# Editing a minibinder against a bacterial cyclase

The target was a bacterial cyclase.

Target sequence: MHYSHRFTVKAPLSLVADFHRRSNSMGAITPPPIRARIHSAPESLQEGDRMDFTLWLGPVPVRWVAQIEQVTSHGFVDRQLKGPFATWVHRHTFAAIDEETTAVIDEVDATLHPNWFWKLVGLSMWLGLPILFAYRGWKTRRILESEMKAQTRA

Starting binder: LDFFSAFFKLMIREILKEMDAEGDDDDDDDDDDLAFLKAVYRAYSSGDGPFVSFLQSLISERKKKKKQ

In silico complex, binder last:
């Protein structure tokens, strides 16, 4: 299964990339009522780092371990090591449109878990991806453009 | 089945509540993600068809081949 999403944000590439590498940014851009609970992660993610977290889909806990790979100034990959899918690879790409505007491109390739329960969970999460990524794009823009305005006033 | 449908409905309602609190009037024209979320809200409010089938249609539409 393949899904892709692209949005632009009025912020420099380095700020956008740094935002996405902060481990606590995941909770900031996760749509309600999903709750992200980080169990273990570096504050800033680097090559080979792991995020160990739980996504709460209401009363249903979904434990997830992601490994960060292929880290550059322009992107990274997060790979599921443990979670609701059989395979899950999420590629992040950041491309400068100009000095103050960055395109964020998300590409997800996944296969469903063989267990019937996790297959149902994974399919439901997959069907929700368009809403999840739309919220992430909107929220990311709100957060980073607000930070840019605060810097201008300082 | 019914749990996931209810969960998606709650998610849309909570997102819209957050959007209203943010007062997003000035940048609406250039935000494709905001336009998409508003479209989902209208479809949800209309009550047309099974909600899961609607989400599958949205996923299919966003994955359609790029314009020429």
């Amino acid at each position: 299964m393949h899904y892709s999403h692209r949005f632009t944000v009025k912020a420099p590439l380095s700020l956008v990339a740094d935002f996405h590498r902060r481990s606590n940014s995941m909770g900031a851009i996760t749509p309600p009522p999903i709750r992200a609970r980080i169990h273990s992660a570096p504050e800033s993610l680097q090559e080979g780092d792991r995020m160990d977290f739980t996504l709460w889909l209401g009363p249903v806990p979904v434990r997830w371990v992601a490994q960060i790979e292929q880290v550059t100034s322009h992107g990274f990959v997060d790979r599921q090591l443990k979670g609701p899918f059989a395979t899950w690879v999420h590629r992040h790409t950041f491309a400068a449109i100009d000095e103050e505007t960055t395109a964020v491109i998300d590409e997800v390739d996944a296969t469903l878990h063989p267990n019937w329960f996790w297959k149902l969970v994974g399919l439901s999460m997959w069907l929700g991806l368009p809403i999840l990524f739309a919220y992430r794009g909107w929220k990311t823009r709100r957060i980073l453009e607000s930070e840019m305005k605060a810097q201008t006033r300082a | 089945l019914d749990f996931f449908s209810a969960f998606f409905k709650l998610m849309i309602r909570e997102i819209l509540k957050e959007m209203d609190a943010e007062g997003d009037d000035d940048d609406d024209d250039d935000d494709d993600d905001l336009a998409f979320l508003k479209a989902v809200y209208r479809a949800y409010s209309s009550g047309d068809g099974p909600f899961v089938s609607f989400l599958q249609s949205l996923i299919s539409e966003r994955k359609k081949k790029k314009k020429q």

All structures here were modelled, and every effect on binding is a prediction drawn from them, not a measurement.

## Round 1: Glu14 to Asp

Glu14, in the binder's first helix, rested against target Pro32. Under the edit to Asp, predicted affinity held steady, and the starting design remained the parent. The shorter acid still reached Pro32, suggesting that this contact did not need glutamate's length.

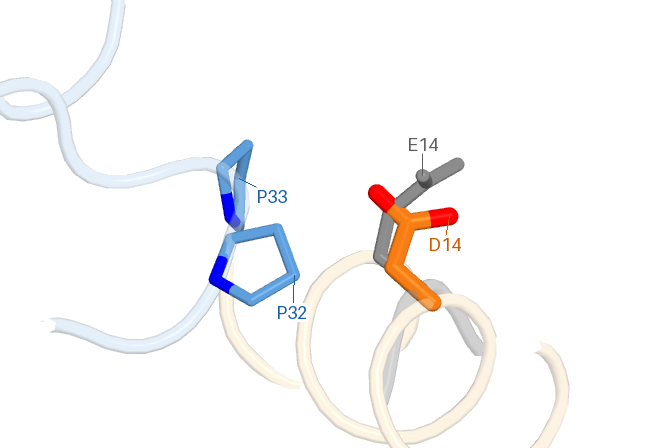
Glu14 to Asp beside target Pro32 and Pro33, with the old side chain gray, the new one orange and target residues blue. Here and below, any dashes link polar atoms that lie close in one sampled model; the discussion ignores those that don't recur across predictions.

## Round 2: Lys9 to Glu, Val52 to Thr

Lys9, in the first helix, had no lasting target contact, while Val52, in the third, grazed target Leu127. The pair had no appreciable effect on predicted binding and was dropped. Neither new residue engaged the target, which probably explains why reversing a charge and adding a hydroxyl mattered little.

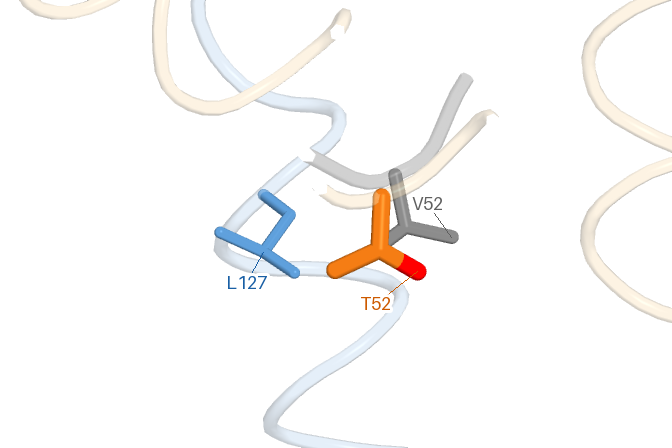
Val52 to Thr near target Leu127.

## Round 3: Glu22 to Asn

Glu22, in the first helix, lay against target Trp138 and formed a salt bridge with Arg142. Following the edit, the binder was expected to bind about as tightly as the parent, which was retained. Asn stayed against Arg142 and made a backbone hydrogen bond with it, perhaps offsetting the lost charge pair.

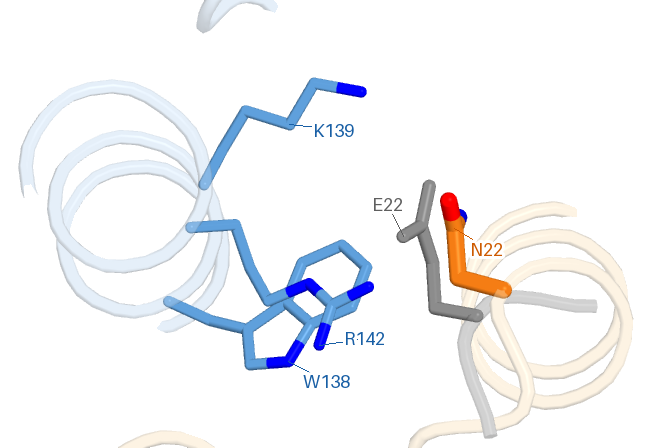
Glu22 to Asn with target Trp138, Lys139 and Arg142.

## Round 4: Asp33 to Gln, Gln56 to Val

Asp33, in the second helix, hydrogen-bonded to target His5 and touched Ala134. Gln56, in the third, brushed target Leu127. Under these edits, computed affinity was essentially level, and neither was kept. Gln33 preserved the old contacts and reached target Gly137 and Trp138, while Val56 settled against Leu127. Losses elsewhere, including binder Phe36 leaving target Ile131, may have cancelled the gains.

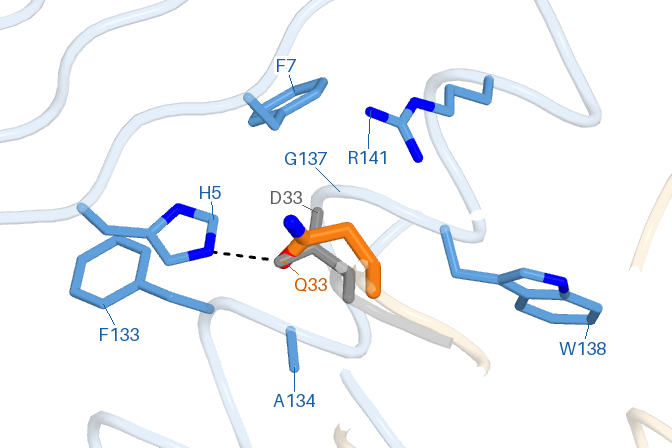
Asp33 to Gln among target residues including His5, Ala134, Gly137 and Trp138.

## Round 5: Met11 to Ile

Met11, in the first helix, spanned target Pro31, Pro33 and Ile131. The edit left predicted binding much the same and was set aside. Ile kept Pro33 and exchanged the other partners for Ile34, so this nonpolar patch apparently accepted either aliphatic shape.

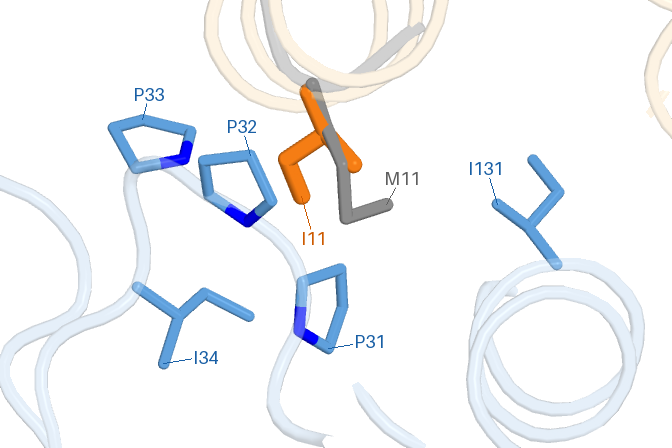
Met11 to Ile near target Pro31, Pro32, Pro33, Ile34 and Ile131.

## Round 6: Val52 to Ala

Val52 made only glancing contact with target Leu127. Following the edit, the binder was predicted to bind far more tightly, and it became the parent. Ala itself had no stable target contact, but binder Leu37 now met target Trp138, and binder Leu58 met target Pro130. The benefit was probably indirect. Alanine is small and favors helices, and it may have let the helices settle in a way that β-branched Val and Thr did not.

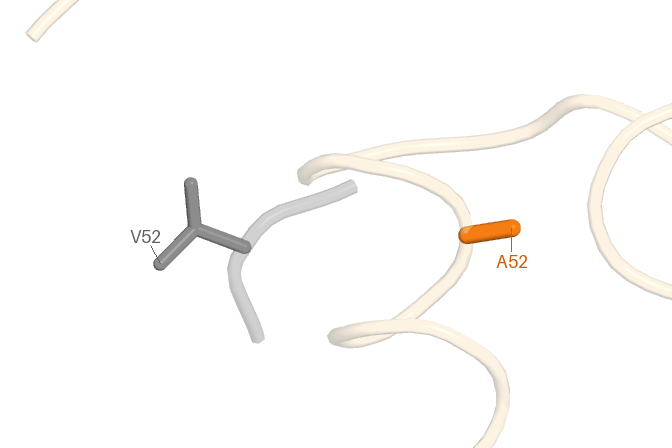
Val52 to Ala, with the old binder laid onto the new pose and no target residue close enough to draw.

## Round 7: Met11 to Phe, Asp33 to Val

Met11 sat among target Pro31, Pro33 and Ile131, and Asp33 contacted target His5 and Ala134. Under this pair, predicted affinity fell sharply, and the parent stood. The model could not place the binder reliably, so the new contacts were unknown. A rigid ring may have crowded the proline patch, or Val may have cost the hydrogen bond that both Asp and Gln made. Neither edit was tested alone.

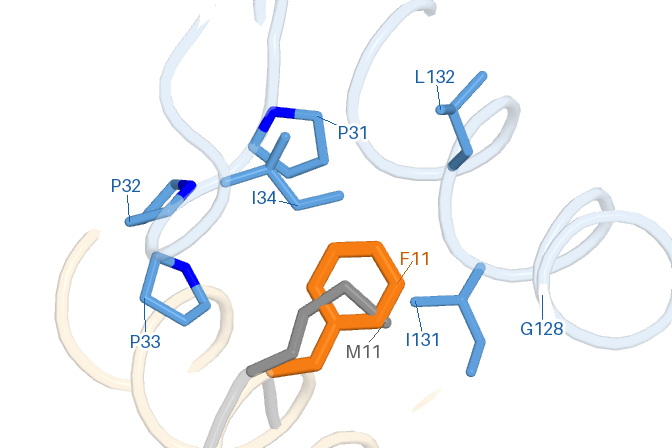
Met11 to Phe near target Pro31, Pro33, Ile34 and Ile131.

## Round 8: Phe3 to Tyr, Phe36 to Trp

Phe3, in the first helix, lay on target Pro59 and Val60. Phe36, in the second, covered target Pro130, Ile131 and Ala134. The edits weakened predicted binding and were discarded. Both rings kept their partners, and Tyr3 added a hydrogen bond to the backbone of target Leu57, so the contacts did not explain the decline.

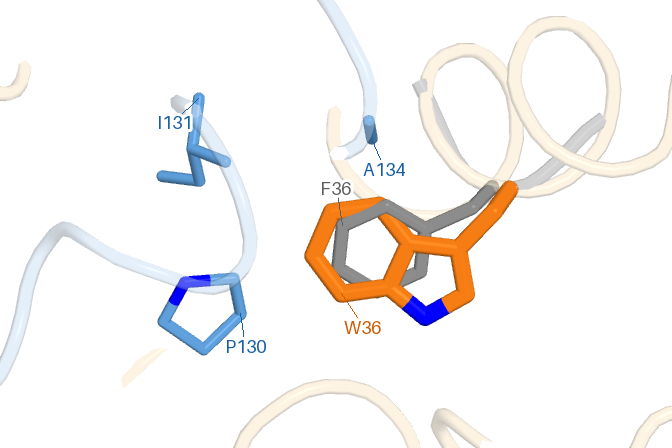
Phe36 to Trp against target Pro130, Ile131 and Ala134.

## Round 9: Phe8 to Arg, Ala39 to Ser

Phe8, in the first helix, leaned on target Gly128, while Ala39, in the second, had no regular target partner. Following the edits, the binder was expected to bind more tightly, and both passed into a new parent.

The pose shifted. Arg8 lay against target Ile131, plausibly through its aliphatic stem, and Ser39 skimmed Ala134. Binder Met11 gained target Ile34, binder Ile12 gained Ile131, and binder Asp32 hydrogen-bonded to Trp138. Binder Phe3 left target Pro59 and Val60. The new seating may account for the gain, though neither edit could be credited separately.

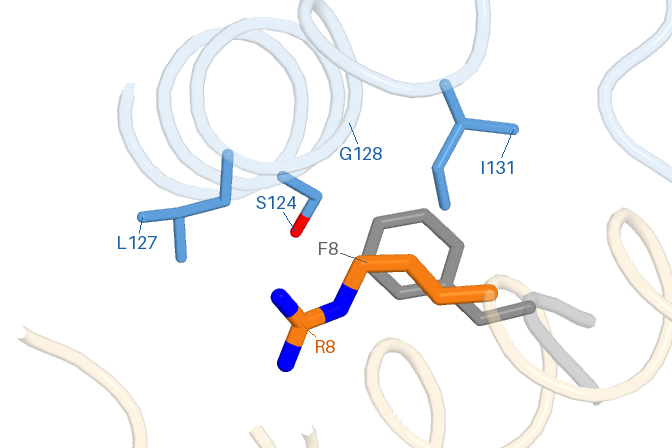
Phe8 to Arg with target Ser124, Leu127, Gly128 and Ile131.

## Round 10: Asp26 to Ser

Asp26, in the binder's acidic loop, formed a salt bridge with target Arg142. Under the edit, modelled affinity dropped steeply, so Asp was retained. Ser made no lasting contact, and the pose moved. Binder Phe3 returned to target Pro59 and Val60, while binder Arg8 lost Ile131 and binder Asp32 lost its hydrogen bond to Trp138. The salt bridge had probably helped anchor the parent's pose.

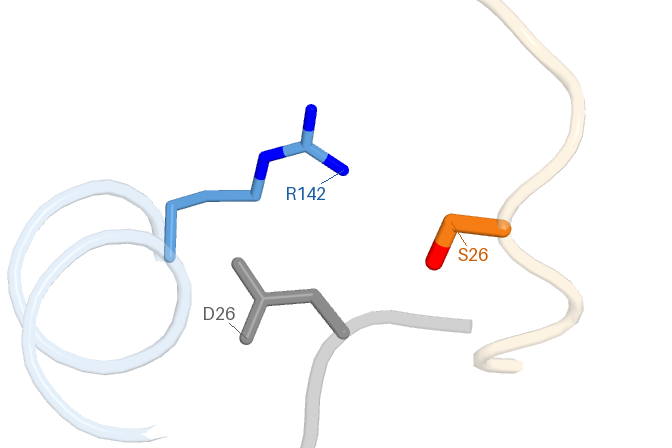
Asp26 to Ser near target Arg142, with the old binder laid onto the new pose.

## Round 11: Asp32 to Leu, Val40 to Ala

In the second helix, Asp32 hydrogen-bonded to target Trp138 and Val40 touched target Ile131. The pair greatly weakened predicted binding and was dropped. Neither replacement held a target contact, and the pose shifted, again parting binder Arg8 from Ile131. Leu cannot accept a side-chain hydrogen bond and Ala has less reach than Val, so either could have contributed.

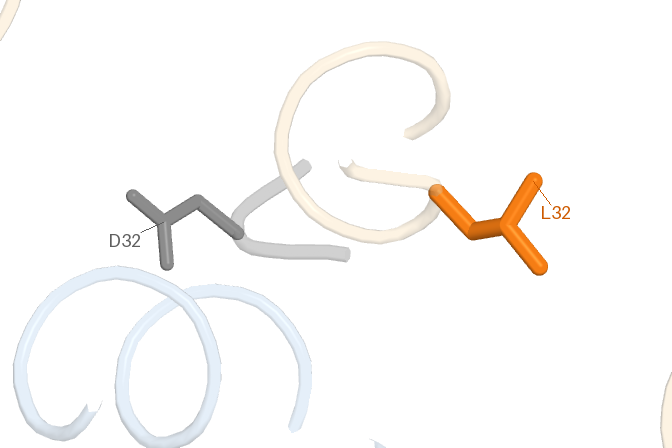
Asp32 to Leu, with the old binder laid onto the new pose and no target residue close enough to draw.

## Round 12: Met19 to Phe

Met19, in the first helix, rested on target Trp138. Following the edit, the binder was predicted to bind far less tightly than the parent, which stayed. Phe still touched Trp138, but the pose shifted, binder Arg8 and Ile12 left target Ile131, and binder Asp32 lost its hydrogen bond. Flexible methionine may have fitted the tryptophan in a way that a stiff ring could not.

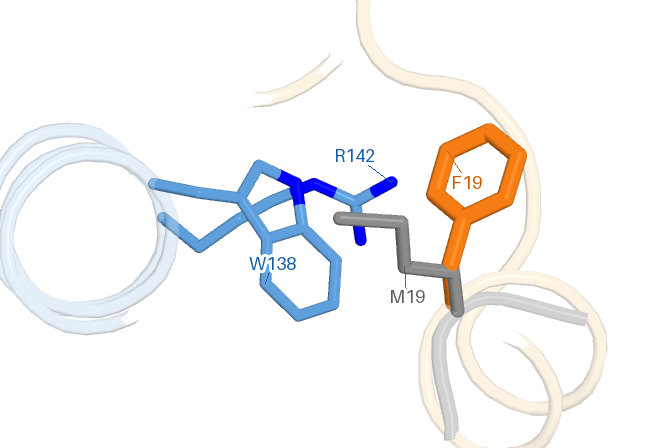
Met19 to Phe with target Trp138 and Arg142.

## Round 13: Phe4 to Ala

Phe4, early in the first helix, contacted target Ser124. Under the edit, predicted affinity hardly moved, and the parent was unchanged. Ala still met Ser124, and binder Arg8 gained target Gly128, suggesting that the ring contributed little in this pose.

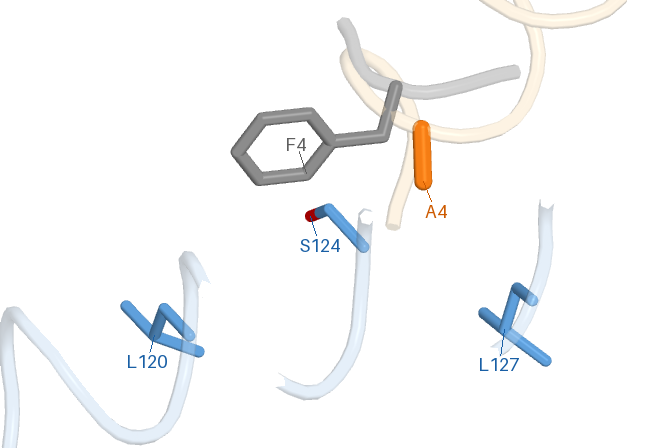
Phe4 to Ala near target Leu120, Ser124 and Leu127.

## Round 14: Glu18 to Phe, Asp32 to Ile

Glu18, in the first helix, lay against target Tyr135 and Trp138, hydrogen-bonding to Tyr135 and forming a salt bridge with Lys139. Asp32 hydrogen-bonded to target Trp138. The edits weakened computed binding severely and were not kept. Phe18 touched target Pro32, Tyr135 and Trp138, and Ile32 touched Trp138, but their polar bonds were gone. Binder Phe7 also lost target Pro33, Ile34 and Leu57. Nonpolar contact seemed a poor substitute for those bonds.

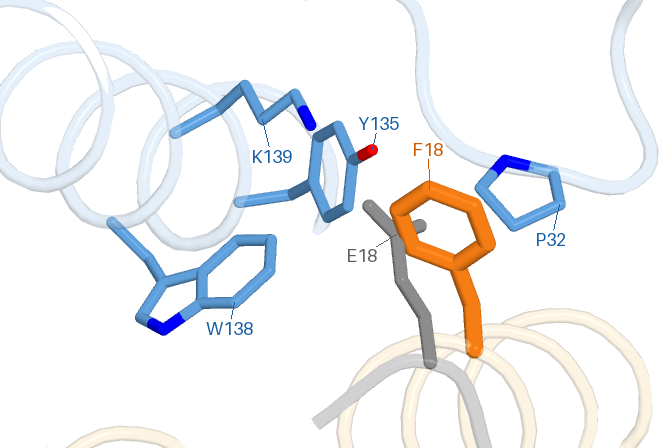
Glu18 to Phe among target Pro32, Tyr135, Trp138 and Lys139.

## Round 15: Phe7 to Val, Met19 to Val

Phe7, in the first helix, bridged target Pro33, Ile34 and Leu57, and Met19 lay on target Trp138. Following these edits, the binder was expected to bind much less tightly, and the parent stood. Val7 only grazed Pro33 and Leu57. Val19 kept Trp138, but binder Asp32 lost it as the pose shifted. Valine was probably too short at position 7, although the change at 19 could also have mattered.

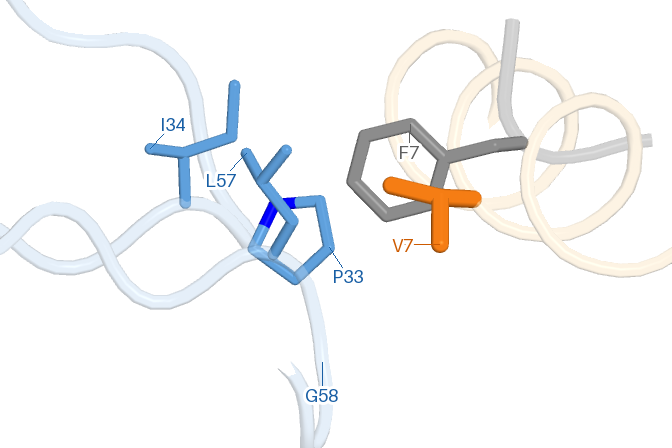
Phe7 to Val near target Pro33, Ile34, Leu57 and Gly58.

## Round 16: Glu18 to Phe

This time Glu18, the partner of target Tyr135, Trp138 and Lys139, was edited alone. Under the edit, predicted affinity fell sharply, and Glu was retained. Phe touched only target Pro32, and binder Met11 lost Pro31. This edit was thus sufficient for a large loss, probably because a phenyl ring can supply neither the hydrogen bond nor the salt bridge.

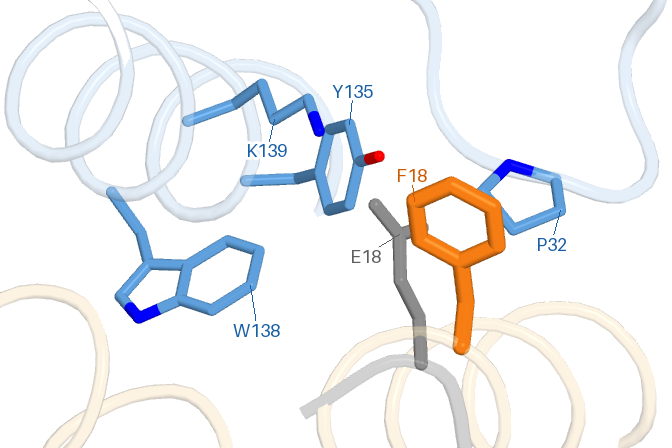
Glu18 to Phe as a single edit, with target Pro32, Tyr135, Trp138 and Lys139.

## What the target wants from a binder

The best design came from round 9 and carried Val52 to Ala, Phe8 to Arg and Ala39 to Ser. It was predicted to bind far more tightly than the starting binder, with a confidently modelled interface.

Final binder: LDFFSAFRKLMIREILKEMDAEGDDDDDDDDDDLAFLKSVYRAYSSGDGPFASFLQSLISERKKKKKQ

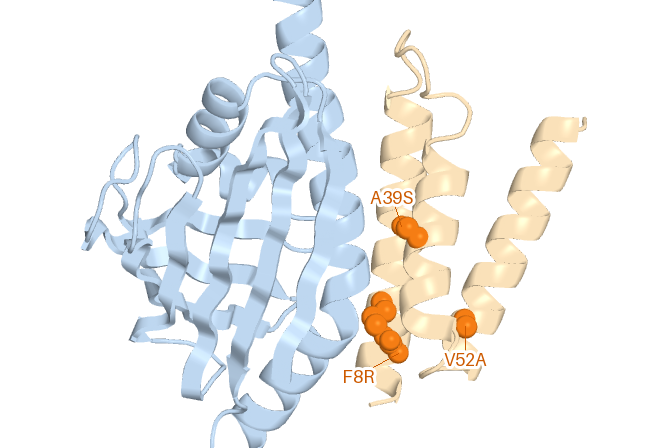
The final complex, with the target pale blue, the binder pale orange and the side chains that differ from the start as orange spheres.

The predictions favored nonpolar cover for the target's Pro31 to Ile34 loop and the helix around Ile131. Binder Phe7, Leu10, Met11 and Ile15 covered the loop, with Ile tolerated at 11 in the starting design. Binder Arg8, Ile12, Val40, Tyr44 and Phe51 gathered around Ile131, with Phe36 nearby on Ala134 and Tyr135.

Farther along that target helix, the predictions favored acids: binder Glu18 for Tyr135 and Lys139, Asp26 for Arg142 and, less certainly, Asp32 for Trp138. They also favored flexible Met at binder position 19 and small Ala at 52, while positions 4, 14 and 22 tolerated the edits tried.

The clearest edits to avoid were Phe at 18 or 19 and Ser at 26. Val at 7, Phe at 11, hydrophobic residues at 32 or 33, Ala at 40 and larger rings at 3 and 36 were also suspect, but were tried only in pairs.